The target is a putative DNA-binding ribbon-helix-helix protein from Alphaproteobacteria.

Target sequence: MIRKHSVSLHGHRTSFSLEDAFYDELKSLAERNGKTLAQQIRIIDDTRRPEVNLSSAIRLAVLANMKDRLSQQGVA

Starting antibody Fv, with its heavy chain (HC) and light chain (LC) each numbered sequentially: VH: EVQLVQSGAEVKKPGSSVKVSCKASGYIFTFDYMHWVRQAPGQGLEWIGEIDPENDKTNYNQKFKDRATLTVDKSTSTAYMELSSLRSEDTAVYYCARAKLIYQQLYLLDIWGQGTLVTVSS VL: DIQMTQSPSSVSASVGDRVTITCKASQGIKKALAWYQQKPGKSPKLLIYAANNLYSGVPSRFSDSGSGTDFTLTISSLQPEDFATYFCQQDYTDPWTFGGGTKVEIK

The predicted pose of the binder on its target:
Amino acid sequence: MIRKHSVSLHGHRTSFSLEDAFYDELKSLAERNGKTLAQQIRIIDDTRRPEVNLSSAIRLAVLANMKDRLSQQGVA
Amino acid sequence: EVQLVQSGAEVKKPGSSVKVSCKASGYIFTFDYMHWVRQAPGQGLEWIGEIDPENDKTNYNQKFKDRATLTVDKSTSTAYMELSSLRSEDTAVYYCARAKLIYQQLYLLDIWGQGTLVTVSS
Amino acid sequence: DIQMTQSPSSVSASVGDRVTITCKASQGIKKALAWYQQKPGKSPKLLIYAANNLYSGVPSRFSDSGSGTDFTLTISSLQPEDFATYFCQQDYTDPWTFGGGTKVEIK
Repeated sequence: MIRKHSVSLHGHRTSFSLEDAFYDELKSLAERNGKTLAQQIRIIDDTRRPEVNLSSAIRLAVLANMKDRLSQQGVA
Repeated sequence: EVQLVQSGAEVKKPGSSVKVSCKASGYIFTFDYMHWVRQAPGQGLEWIGEIDPENDKTNYNQKFKDRATLTVDKSTSTAYMELSSLRSEDTAVYYCARAKLIYQQLYLLDIWGQGTLVTVSS
Repeated sequence: DIQMTQSPSSVSASVGDRVTITCKASQGIKKALAWYQQKPGKSPKLLIYAANNLYSGVPSRFSDSGSGTDFTLTISSLQPEDFATYFCQQDYTDPWTFGGGTKVEIK
């Protein structure tokens, strides 16, 4: 399911849309990094390229995290 | 344990081409972009371009677009950079470097090859 | 292209000194900046990025700060292994560009 979410970034309310599975993985990523959800989203927004919207940037971050976790498990 | 091992130093004449190899080990080769960066003697670093090993998509610094060719061989986990029409100002150490997406939107060159000196002399 | 201007080009310092290096972007890059260390004859090594995110294994004496156009790298207490050249790099837009470097030398 795609849901709309709102977050305050640098004093501005920003919205993004994510499938529940990606949102859950974003929460897990934040916990893994020792960040609140808002802090994790702020990091992504502060470093994403201007042509990449926030929802896409978050999905790419989740994908990168899953690839990183897979690589760590596959090292033998 | 993640390693990028580059081919040896080369001496070239102006107008020729050079092809530098970069063998990757210790990670899933297709998961991360490979970047190429050069450093002229006593100078800073200059980005040449990137390649996605999964699908061979490339993106070049416009300065090199007409002379640089980036390729990969997935079967050997090896990236290649070819630079044609060499000039003396192309004398530099050429590095491959893995770009890892860290904190989910900044691509960082976290593992670098040892560098390959290419000398272009008349 | 985004121009990255580093200063100073070199600094002479003693072990234990606090060293500060600056990097200025020709246009705003938010926090999309990384710092690399390079010793003579060696490839660069990633140090720190995006305002105080240390790469794995990098000592806590390294810190950075900044957003937009003005960035600093600080070494709080210089150690013998820190004598090297330091580069900033932006990853906000293509082409990737690097600062000209700051050489930290023993006094």

Every structure and binding verdict here is a prediction, with no experiment behind it.

## Trial 1: Three loops

We begin with HC F31Y, LC A50D and LC Y92A. HC Phe31 rests against target Lys67 and Leu70, LC Ala50 grazes target Thr47, and LC Tyr92 lies on target Pro50.

The predicted verdict on this variant is a severely impaired binder. It cannot be placed reliably on the target, so we have no contacts to interpret and cannot single out a culprit. The starting design remains the parent.

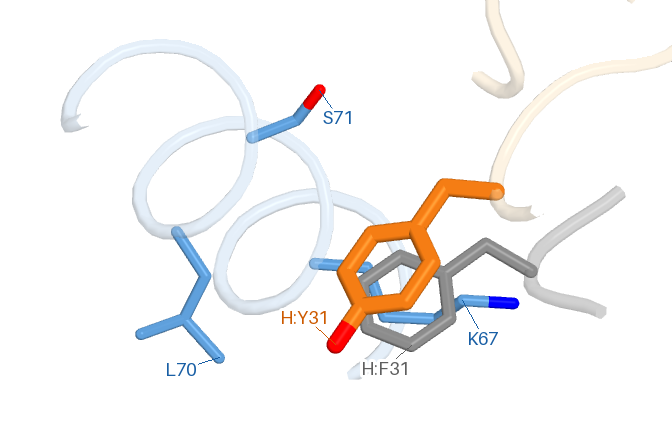
HC F31Y is shown with target Lys67, Leu70 and Ser71, with the old side chain gray, the new one orange and target residues blue. In every panel, a dashed line is a polar contact in that particular model; the description keeps to bonds found in a majority of the models.

## Trial 2: Both CDR3 loops

Next come HC Q105D, LC D91S and LC T93I. HC Gln105 nestles among target Ile44, Thr47, Arg48 and Ala57. LC Asp91 forms a salt bridge with target Arg49, which LC Thr93 just brushes.

With these in place, the binder is predicted to underperform the parent. LC Ile93 meets target Pro50 and LC Tyr92 gains target Arg48, but the salt bridge goes and HC Asp105 makes only glancing contact. Aspartate may be too short for that site, and its charge costly to bury.

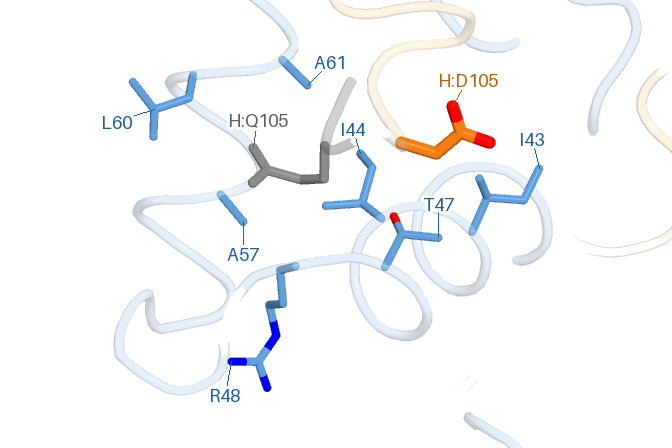
HC Q105D is shown among target residues including Ile44, Thr47, Arg48 and Ala57.

## Trial 3: The light chain

Now LC D91S comes with LC N53M and LC W96Q. LC Asp91 pairs with target Arg49, LC Trp96 skims that arginine, and LC Asn53 has no stable partner.

This variant's predicted engagement with the target intensifies, and it becomes the parent. LC Ser91 hydrogen-bonds to target Arg49 through its backbone, LC Gln96 still skims it, and LC Met53 grazes target Lys35, while HC Gln105 loses target Ile44. So this salt bridge appears dispensable, although we cannot say which mutation brings the gain.

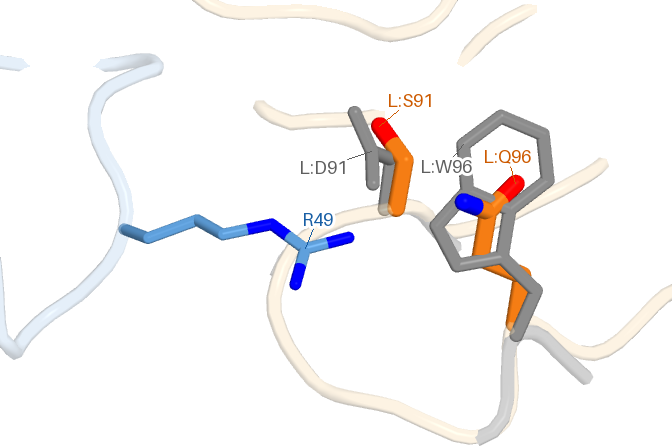
LC D91S and LC W96Q are shown with target Arg49.

## Trial 4: HC position 104

Consider HC Q104T alone. This CDR-H3 glutamine leans on target Ile43, and its backbone hydrogen-bonds to target Thr47.

Given this mutation, the binder is expected to bind better, so we carry it forward. HC Thr104 fits against both target residues, though the hydrogen bond goes. A compact, branched side chain plausibly suits this helical surface better than a long, flexible one.

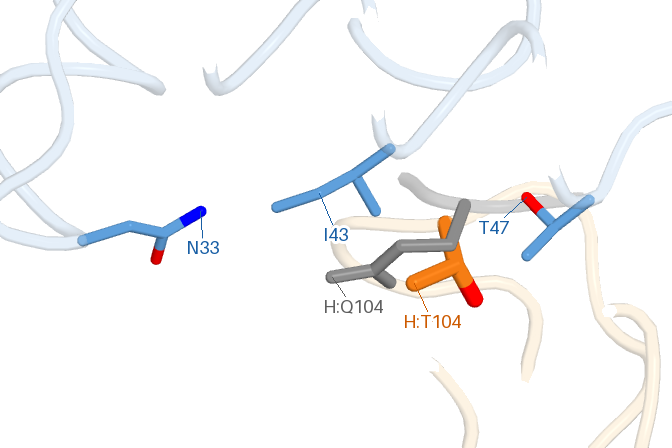
HC Q104T is shown with target Asn33, Ile43 and Thr47.

## Trial 5: A branch for a ring

HC F31I replaces the CDR-H1 ring lying against target Lys67 and Leu70.

The change is predicted to hurt binding. HC Ile31 keeps target Lys67 but trades Leu70 for Ser71; elsewhere, LC Met53 reaches target Ile43. Hydrophobicity alone seems insufficient at HC position 31, where the ring's shape and reach probably matter.

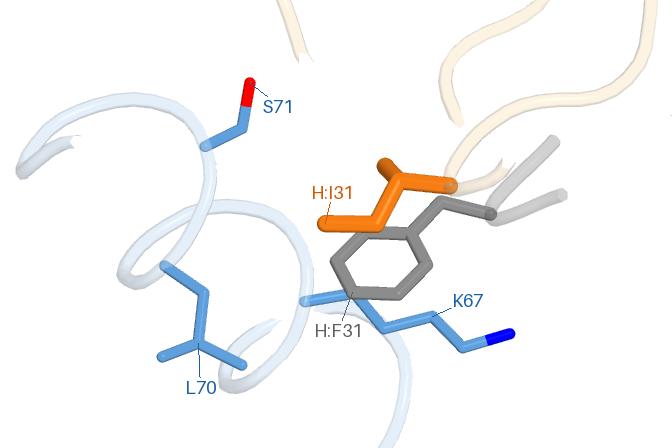
HC F31I is shown with target Lys67, Leu70 and Ser71.

## Trial 6: A charge for a ring

What about HC F31E? It puts an acid where phenylalanine contacts target Leu70 and the positively charged Lys67.

Here the computed verdict is an impaired binder. HC Glu31 finds no lasting contact, even with the lysine, although HC Tyr103 gains target Ala61. This patch apparently favors a nonpolar surface over an opposite charge.

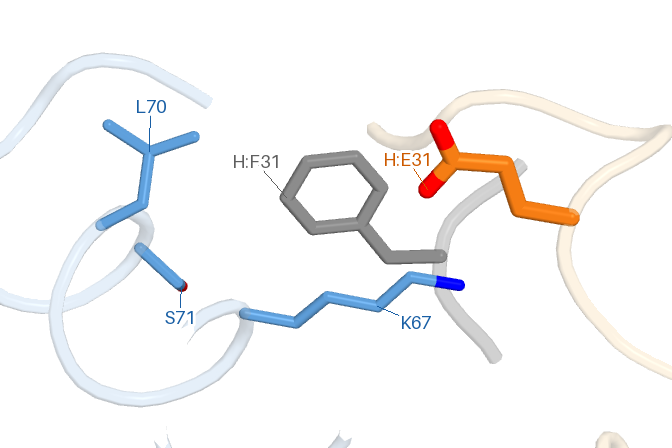
HC F31E is shown with target Lys67, Leu70 and Ser71.

## Trial 7: Aromatic side chains

This trial combines HC F31Y, HC L101F and HC Q105W. HC Phe31 covers target Lys67 and Leu70, and HC Leu101 meets target Ala64. In this parent, HC Gln105 contacts target Ile44, Thr47, Arg48 and Ala57, hydrogen-bonding to Thr47 and Ala57.

With these in place, the modelled binder underperforms the parent. HC Phe101 and HC Trp105 both reach target Leu60, and the tryptophan adds target Val52 but loses Ile44 and the bond to Thr47. HC Tyr31 loses target Leu70. The added bulk may not repay those losses, though individual effects are unresolved.

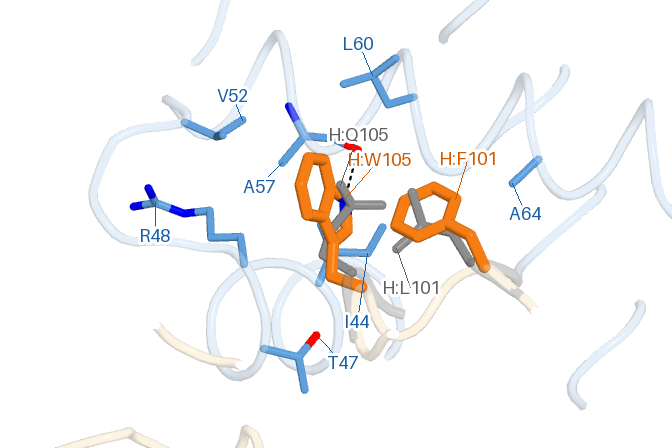
HC Q105W and HC L101F are shown with target residues including Thr47, Val52, Ala57, Leu60 and Ala64.

## Trial 8: LC position 51

LC A51G removes a methyl group from a CDR-L2 residue with no consistent target contact.

The variant's modelled engagement intensifies, making it the new parent. LC Gly51 has no steady contact either, but LC Met53 settles against target Ile43 and HC Lys100 against target Asp68. The effect looks indirect: glycine's backbone freedom may let the loop sit more comfortably.

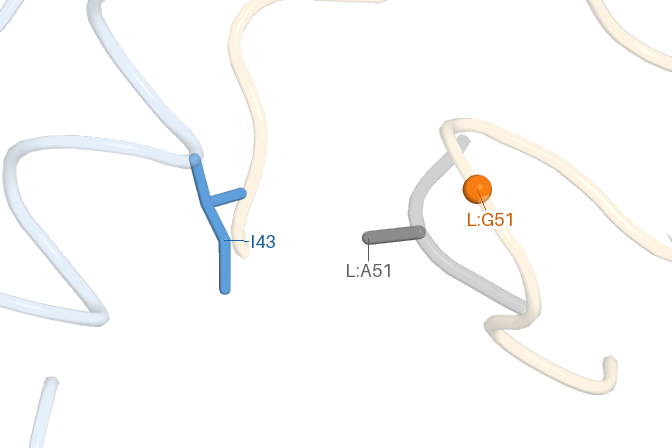
LC A51G is shown with target Ile43.

## Trial 9: Three packing positions

Take HC F31V, HC T104R and LC Y92F together. HC Phe31 contacts target Lys67 and Leu70, HC Thr104 contacts target Ile43 and Thr47, and LC Tyr92 contacts target Pro50.

Given these mutations, the binder is expected to bind far worse. LC Phe92 retains its contact, but HC Val31 exchanges target Leu70 for Ser71. HC Arg104 moves to target Leu60, close to the positive Lys67. HC Tyr103 loses its packing against target Arg32 and Asn33, as HC Lys100 does against target Asp68. Repulsion and lost packing probably both contribute.

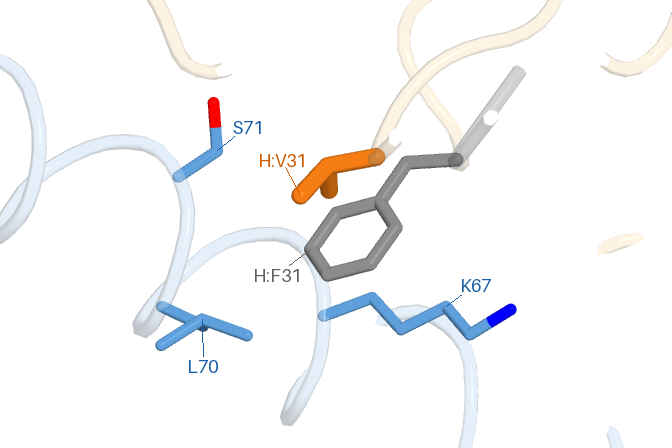
HC F31V is shown with target Lys67, Leu70 and Ser71.

## Trial 10: Size and charge

Now we have HC I28V, HC L106T and LC D94K. HC Ile28 brushes target Ser71, HC Leu106 rests on target Thr47, and LC Asp94 forms a salt bridge with target Arg49.

With these in place, the binder falls far below the parent in the predictions. LC Lys94 puts a positive charge beside target Arg49, and HC Val28 remains peripheral. HC Thr106 scarcely reaches target Thr47, and HC Gln105 lets go of it. HC Gln105 does gain target Leu60, and HC Tyr107 gains target Arg49. The charge reversal is a likely contributor, as is the loosening around target Thr47.

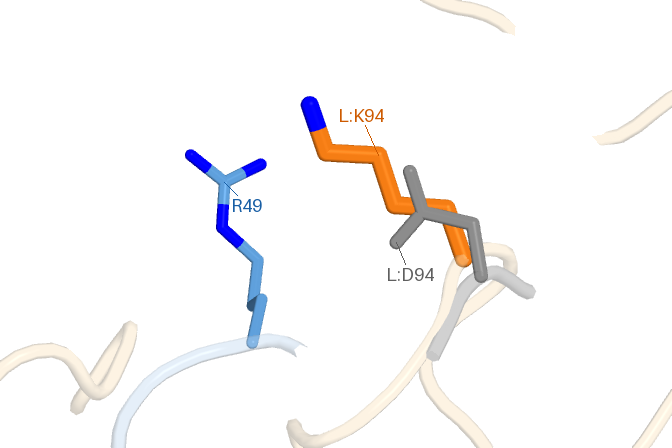
LC D94K is shown with target Arg49.

## Trial 11: HC position 27

HC Y27V replaces a CDR-H1 tyrosine that makes no sustained contact with the target.

This change hurts predicted binding. The valine also stays clear, yet HC Tyr103 loses target Arg32 and HC Thr104 loses target Thr47. The tyrosine may help hold the binding loops in position from within the antibody.

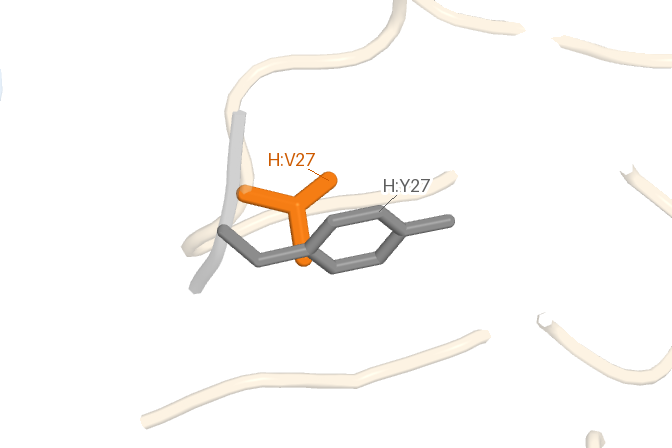
HC Y27V is shown, with no target residue near enough to draw.

## Trial 12: Across both chains

Next are HC I102T, LC K30R and LC Q96Y. HC Ile102 has no regular partner, and LC Gln96 grazes target Arg49. LC Lys30 hydrogen-bonds to the backbone of target Asp45, rests on Asp46 and sits near the like-charged Arg48.

The predicted verdict is an impaired binder. LC Arg30 adds a salt bridge to target Asp45, while HC Thr102 and LC Tyr96 make only faint contact. HC Thr104 and HC Gln105 gain contacts, but HC Tyr103 loses target Arg32 and its backbone bond to target Gln40, and HC Lys100 loses its packing with target Asp68. These losses may outweigh the gains.

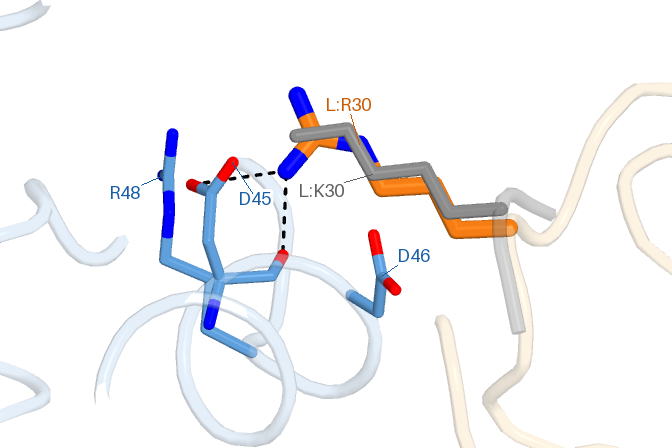
LC K30R is shown with target Asp45, Asp46 and Arg48.

## Trial 13: HC position 56

HC D56G removes a CDR-H2 acid with no persistent target contact.

With it in place, the binder is predicted to roughly match the parent, which we keep. The glycine makes no lasting contact either, suggesting that this side chain contributes little.

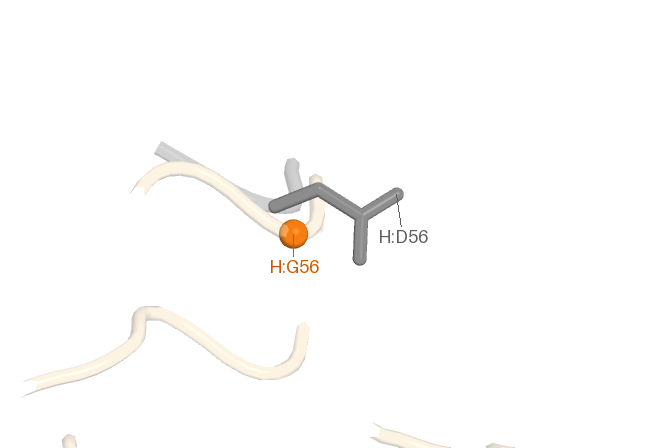
HC D56G is shown, with no target residue near enough to draw.

## Trial 14: LC position 91

LC S91E puts an acid back where serine's backbone hydrogen-bonds to target Arg49.

The variant's computed engagement remains about steady, and the parent stays. LC Glu91 keeps the backbone bond without forming a salt bridge, which may explain the tolerance. New contacts from HC Ile102 to target Asp68 and HC Gln105 to target Ile44 bring no evident benefit.

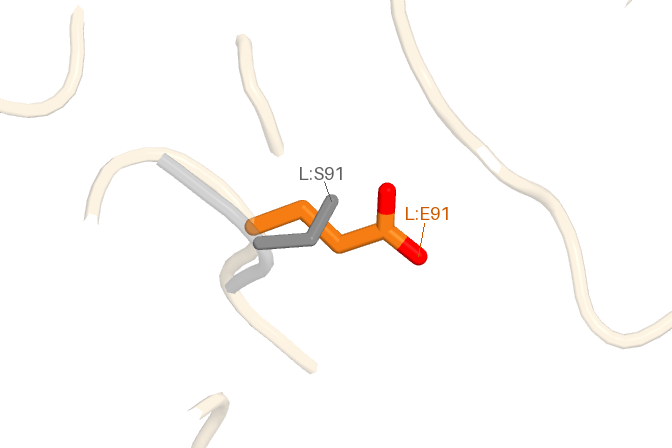
LC S91E is shown, with no target residue near enough to draw.

## Trial 15: LC position 30

Here LC K30R comes alone, replacing the lysine that touches target Asp45 and Asp46 near Arg48.

The change is predicted to be about neutral, so we keep lysine. Arginine makes the same contacts, without the salt bridge of trial 12. That earlier decline therefore probably stems from the accompanying mutations or the combination.

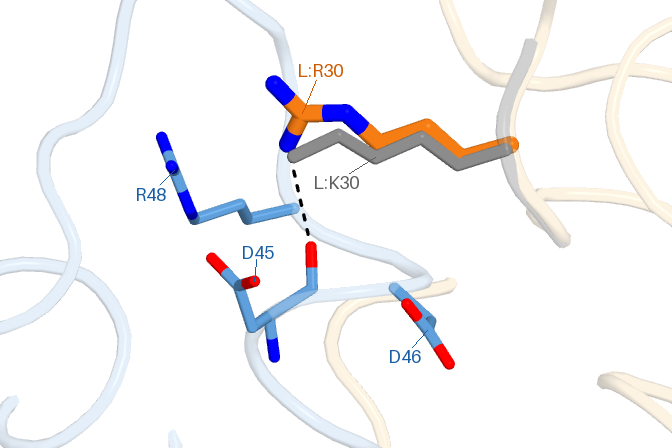
LC K30R is shown with target Asp45, Asp46 and Arg48.

## What the target asks of a binder

The best design comes from trial 8 and is predicted to bind far better than the start, with a confidently modelled interface. It carries HC Q104T and LC A51G, N53M, D91S and W96Q.

Final sequence: VH: EVQLVQSGAEVKKPGSSVKVSCKASGYIFTFDYMHWVRQAPGQGLEWIGEIDPENDKTNYNQKFKDRATLTVDKSTSTAYMELSSLRSEDTAVYYCARAKLIYTQLYLLDIWGQGTLVTVSS VL: DIQMTQSPSSVSASVGDRVTITCKASQGIKKALAWYQQKPGKSPKLLIYAGNMLYSGVPSRFSDSGSGTDFTLTISSLQPEDFATYFCQQSYTDPQTFGGGTKVEIK

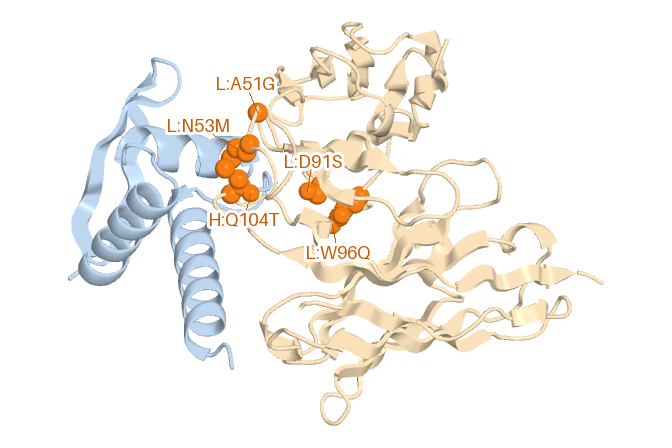
The final complex shows the target in pale blue, the binder in pale orange and the mutated side chains as orange spheres.

The predictions favor a CDR-H3 fitted around target Thr47, with compact threonine at HC 104, hydrogen-bonding glutamine at HC 105 and hydrophobic leucine at HC 106. Alongside, HC Lys100 pairs with target Asp68, HC Leu101 covers target Ala64, and aromatic HC Tyr103 spans target Leu29, Arg32 and Asn33. At HC 31 they favor phenylalanine, the only residue tried there that holds target Leu70.

On the light chain, they favor an acid at LC 94 facing target Arg49, with a backbone bond from serine or glutamate at LC 91. LC Tyr92 and Thr93 cover target Pro50. Lysine or arginine at LC 30 joins LC Lys31 on target Asp46, and glycine at LC 51 seems to help LC Met53 reach target Ile43.

The predictions discourage swapping HC Phe31 for a branched or acidic residue, or shrinking HC Tyr27 to valine. Less certainly, because these mutations come in groups, they disfavor positive charge at HC 104 or LC 94, aspartate or tryptophan at HC 105, and threonine at HC 106.